Nanobody substitutions against a Kangiella CopC domain-containing protein

The target is a CopC domain-containing protein from Kangiella: MRKTIFTVSLPSLLIIQPLIAEAEAEQSHHIFVTTNTNQVAEVCPELKAGQTLQFEFEAKNKVEFNLHYHQGENITYPIEPQKLAKLTSSFKAPIDQTYCLMWKGLDNETRVQLQYHINDYTGTE

The starting nanobody, numbered sequentially along its chain, is: QVQLQESGGGLVQAGGSLRLSCAASGSVSSIDGMGWYRQAPGKQREFVAISSDGVTNYAGSVKGRFTISRDNAKNTVYLQMNSLEPEDTAVYYCNVNTWDKQYWGQGTQVTVSA

Modelled complex:
């Protein structure tokens, strides 16, 4: 007795779902600066009024850190100069301006890792 | 892992120019910062310049004379050194930062004669 086996091969339907690529995370910045004793390093993003600068830095050693901006001859310090090795904070820009994150080294070869991103207005009513 | 290849050092008279290059290979997609340090004989190593995410900064002693630039497609950092002075004589080190590690070149000698 010969048994004939018919194998029915069904074509696999490949459902190709469109891959919606997320926009590149160009708004998330990773920046390294290194400074020596009494030397200053700055990172100075431009912000529009209402934008939020969210940031975190970590330094190998304590640094003197501030956040400042200029209006003509006046300097405003939303974060006053202070000595620390780490800070996580956010800041909402009151005006269109350049805003500077500034580190002054207290030791030689102080590496600072900065992460920041700028969010559009996150209004609260 | 990141491998670094430096070039461009040498001997130059005061007022001259040199261009240093450092090419990175290996795990290059994780590189965030590329920069330069230098060490003169009998002195501590000091920061010269860094480029990280389009932000550049310089040591005060070289600002206006040195320019750091970067070709991200080639994973290469450059240091254009103009108006060289005898005080710029040092071994120059390429420094590459990923978020969790630093990598250092073997150094290239720059000698500026009076």

All structures and effects on binding described here are computed, not measured.

Per the model, D32Y probably lowers affinity. In the starting design, which is the initial template, D32 of CDR1 rests against target H30 and F32. The tyrosine variant cannot be placed reliably, perhaps because the ring needs more room than this site offers.

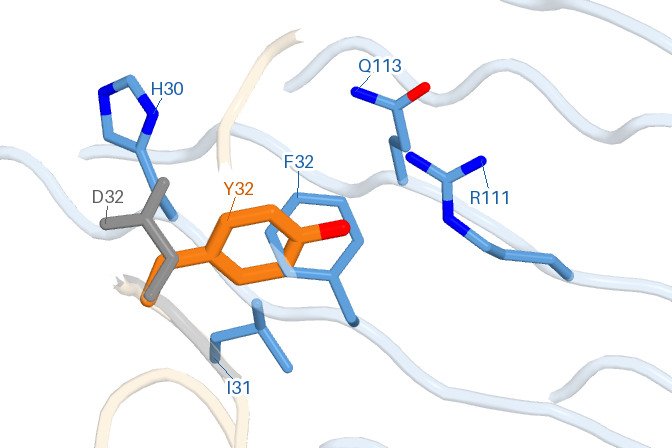
D32Y overlaid on the template pose near target H30, F32 and R111, with the old side chain gray, the new one orange and the target blue. These views use one predicted model apiece and draw its polar contacts as dashes; the discussion ignores those that don't recur across predictions.

The next candidate, T98V in CDR3, appears to impair modeled binding severely. T98 only grazes target F32 and R111, so its contacts do not explain why trading its hydroxyl for a methyl leaves no dependable pose.

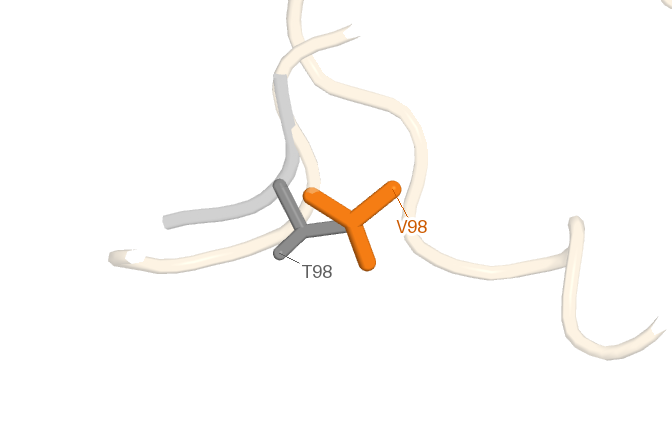
T98V overlaid on the template pose, with no target residue close enough to draw.

Introduced into the template, N97M produces a large predicted loss in binding. N97 of CDR3 lies against target F32 and hydrogen-bonds to target R111. Methionine is a poor partner for arginine's polar tip, which may be why the complex becomes uncertain.

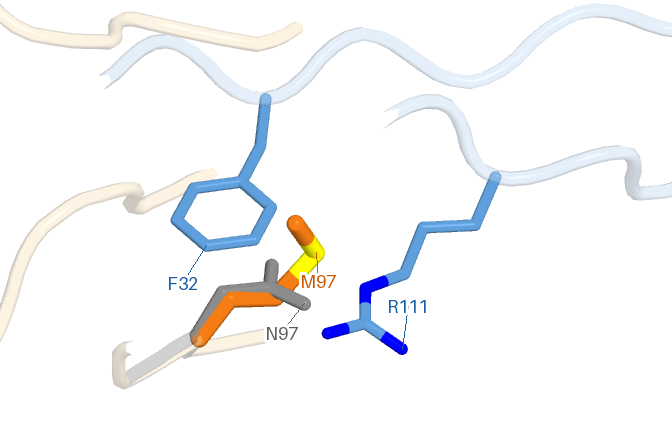
N97M overlaid on the template pose beside target F32 and R111.

Per the model, W99Y probably lowers affinity sharply. W99 of CDR3 spans target H30, F32, Q113, L114 and Q115, and its backbone hydrogen-bonds to Q113. No reliable pose emerges with tyrosine, whose smaller ring plausibly cannot cover the same surface.

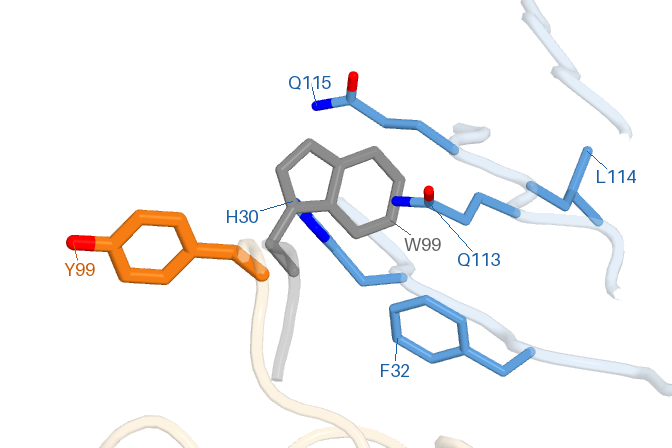
W99Y overlaid on the template pose among target H30, F32, Q113, L114 and Q115.

Modeled next is T98Y, which appears to weaken binding greatly and gives no trustworthy placement. With both a similarly sized and a much larger replacement faring badly, this lightly contacting threonine may matter mainly for the shape of CDR3.

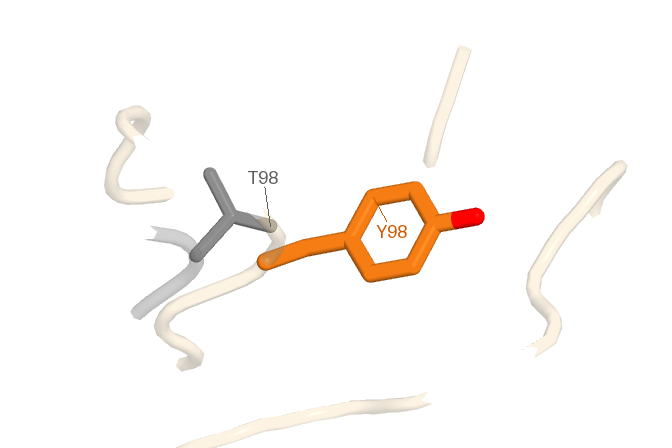
T98Y overlaid on the template pose, with no target residue within drawing range.

In the template, D32T brings a steep drop in predicted binding, and the pose is unresolved. Threonine is small, so bulk alone cannot explain the results at this position. Both replacements remove the carboxylate, suggesting that aspartate's charge or geometry matters beside target H30 and F32.

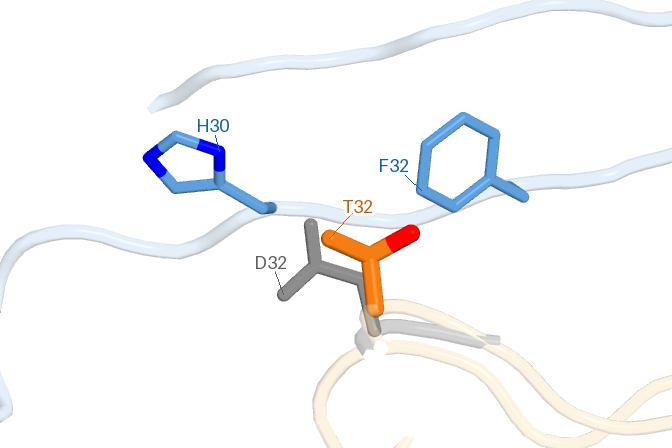
D32T overlaid on the template pose next to target H30 and F32.

According to the model, D53E probably reduces affinity substantially. D53 of CDR2 hydrogen-bonds to target H29 and leans on H29 and I31. Glutamate keeps the charge but yields no credible pose, so its extra methylene may be hard to accommodate in this template.

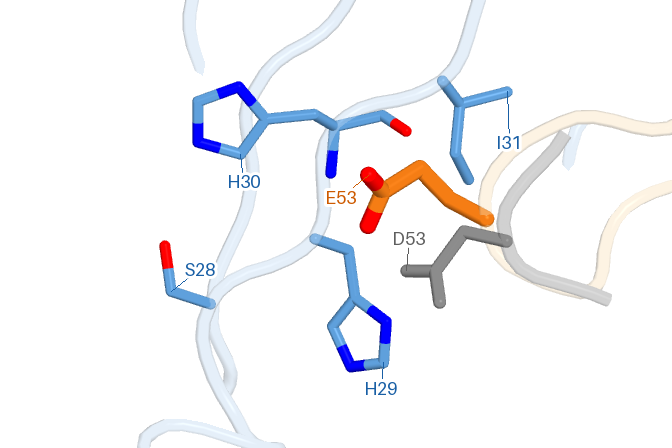
D53E overlaid on the template pose near target S28, H29, H30 and I31.

The candidate D53S appears to impair modeled binding heavily, also without a dependable pose. Serine can hydrogen-bond, but it is shorter and uncharged, and may not reproduce aspartate's interaction with target H29.

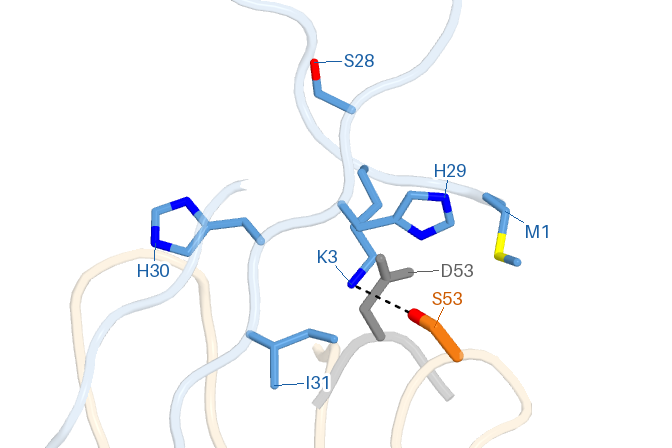
D53S with target residues including S28, H29, H30 and I31.

Placed in the template, S52N causes a large loss in computed binding. S52 of CDR2 hydrogen-bonds to the target backbone at H30 and F32 and sits against I31 and F32. Asparagine may be too large for so close an approach, and the variant's placement is uncertain.

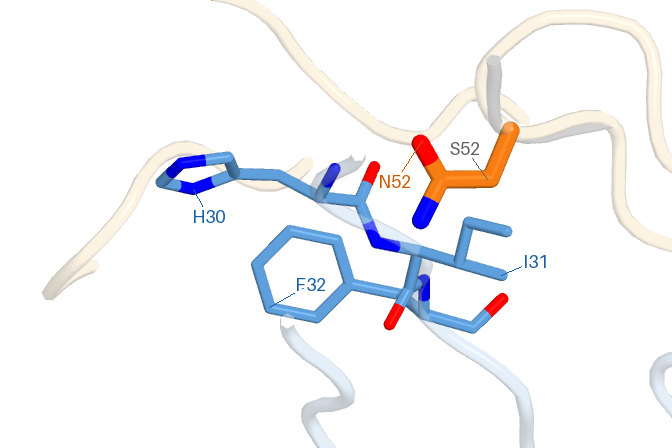
S52N overlaid on the template pose along target H30, I31 and F32.

Per the model, N57I probably boosts affinity greatly. In CDR2, N57 touches target V33, whereas I57 settles against target V43. A branched hydrocarbon likely suits these valines better than a polar amide does.

The rest of the interface shifts too. Framework Y37 gains a hydrogen bond to the backbone of target T34, Q44 packs against target N108, and the R45 backbone bonds to target N36. Meanwhile, binder Y37, F47 and I50 lose their packing with target E109, T34 and F32, respectively. This candidate becomes the template.

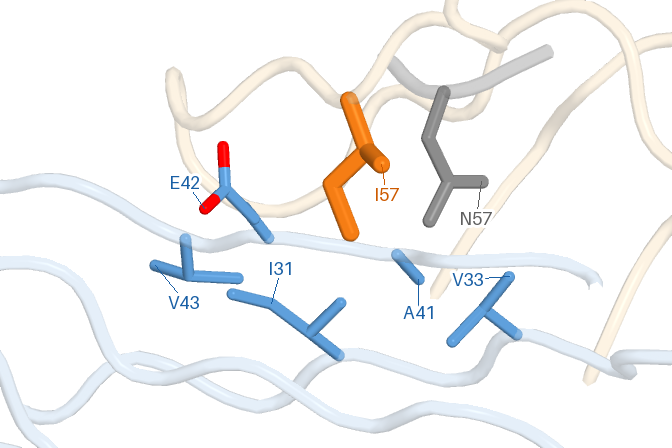
N57I with target I31, V33, A41, E42 and V43.

What is modeled next is N97E, and it appears to enhance binding. Glutamate keeps the contact with target F32 and turns the hydrogen bond with target R111 into a salt bridge, the likely source of the gain. Binder I57 also reaches target A41, and binder Q102 hydrogen-bonds to target T34. N97E joins N57I in the template.

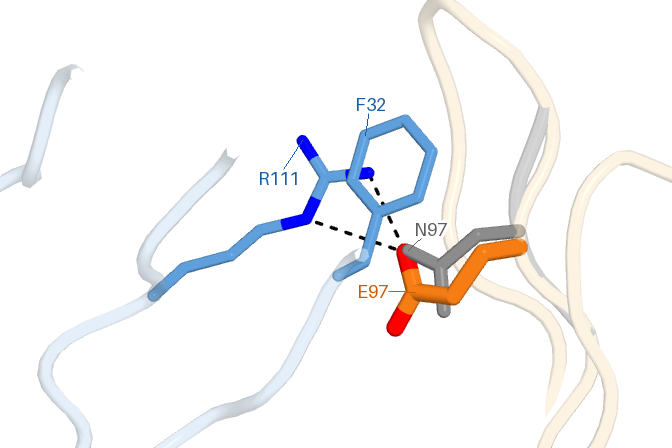
N97E beside target F32 and R111.

Introduced into this updated template, D53E produces essentially no change in predicted binding. Here D53 hydrogen-bonds to target H29 through its own backbone and also bonds to the backbone of target H30, while E53 merely brushes target S28, H29 and H30. The contacts do not explain why losing these bonds costs so little, but the contrast with the earlier D53E shows that an outcome can depend on the template. D53 stays.

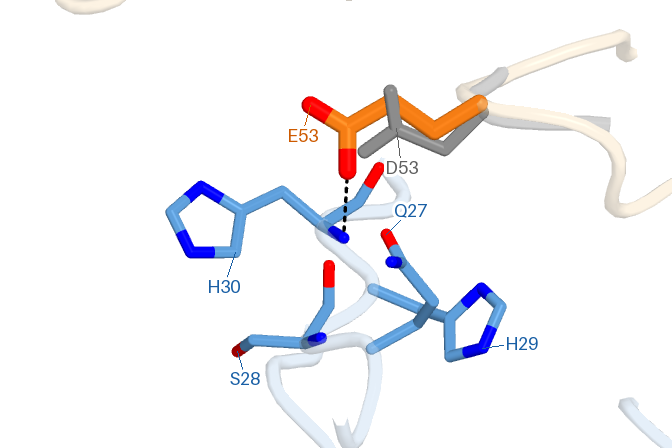
D53E near target Q27, S28, H29 and H30.

Per the model, V55G probably raises affinity. V55 of CDR2 packs against target H29 and I31, whereas glycine hardly reaches I31. However, the backbone of neighboring G54 gains a hydrogen bond to target Y116, suggesting that a smaller, more flexible turn fits better. The gain comes despite lost hydrogen bonds from the binder's T98 backbone to target R111 and from binder Q102 to target T34. V55G is carried into the template.

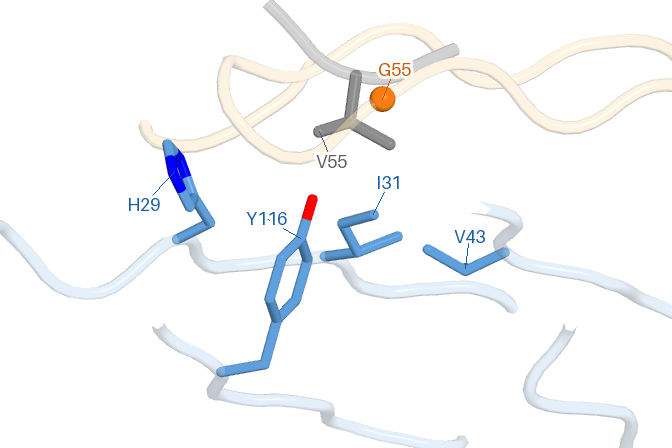
V55G with target H29, I31, V43 and Y116.

The candidate E97L appears to damage modeled binding severely, leaving no reliable pose. Leucine might pack against target F32, but it cannot form the salt bridge with target R111. Together with N97M, this suggests that the position needs a polar partner for the arginine.

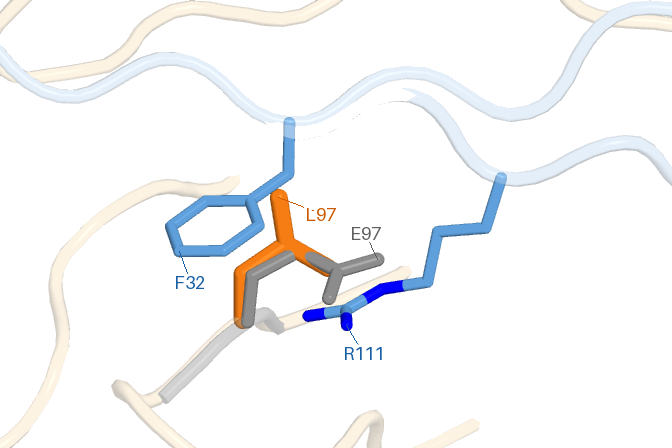
E97L overlaid on the template pose beside target F32 and R111.

In the template, D53L produces a large predicted loss in binding. Its backbone still hydrogen-bonds to target H29, but the bond to the backbone of target H30 disappears. Glutamate gave up that bond at little cost, so the lost charge or the added hydrophobic bulk is a likelier cause.

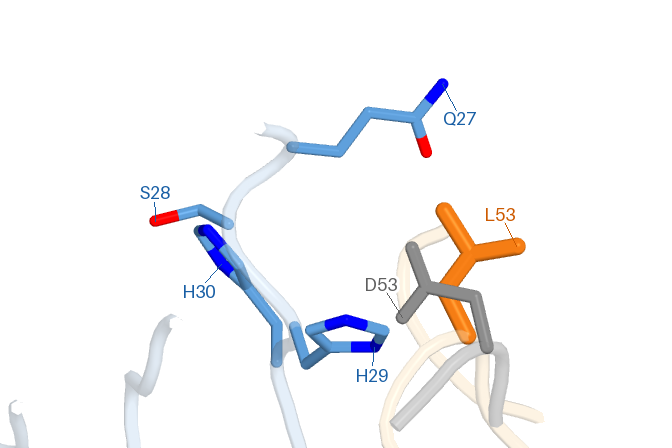
D53L near target Q27, S28, H29 and H30.

Per the model, S52G probably leaves affinity about the same. Glycine loses serine's hydrogen bond to the backbone of target H30 and only skims H30 and I31. Other contacts may compensate: binder D53 trades its backbone bond to target H29 for a side-chain one and pairs backbone to backbone with H30, while the binder's T98 backbone regains target R111. The template keeps S52.

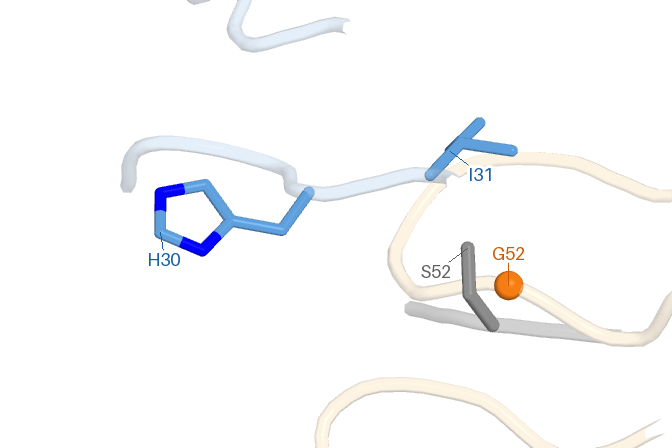
S52G beside target H30 and I31.

The best design overall carries V55G, N57I and N97E. It has a confidently modeled interface and is predicted to bind far better than the starting nanobody: QVQLQESGGGLVQAGGSLRLSCAASGSVSSIDGMGWYRQAPGKQREFVAISSDGGTIYAGSVKGRFTISRDNAKNTVYLQMNSLEPEDTAVYYCNVETWDKQYWGQGTQVTVSA

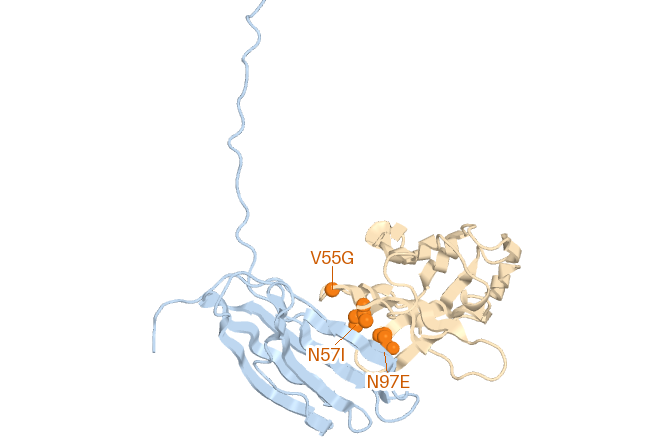
The final complex, with the target pale blue, the binder pale orange and the substituted positions as orange spheres.

Against this target, the predictions favor a branched hydrophobic residue at binder position 57, where isoleucine ends up covering target I31, V33, A41 and V43. Binder F47 and I50 extend that packing around target V33, and Y37, Q44 and R45 meet target T34, N108 and N36. At binder position 97, the predictions favor glutamate, which lies against target F32 and pairs with R111.

In CDR2, they favor serine or glycine at 52, an acidic residue at 53 and glycine at 55, letting the loop hydrogen-bond to target H29, H30 and Y116. Aspartate is the safer choice at 53, since glutamate is tolerated in only one of the two templates tested.

The predictions disfavor hydrophobic residues at binder position 97, asparagine at 52, and serine or leucine at 53. They also argue for keeping binder D32, T98 and W99, although these are varied only in the starting design, and T98 and W99 are not among the final design's main contacts.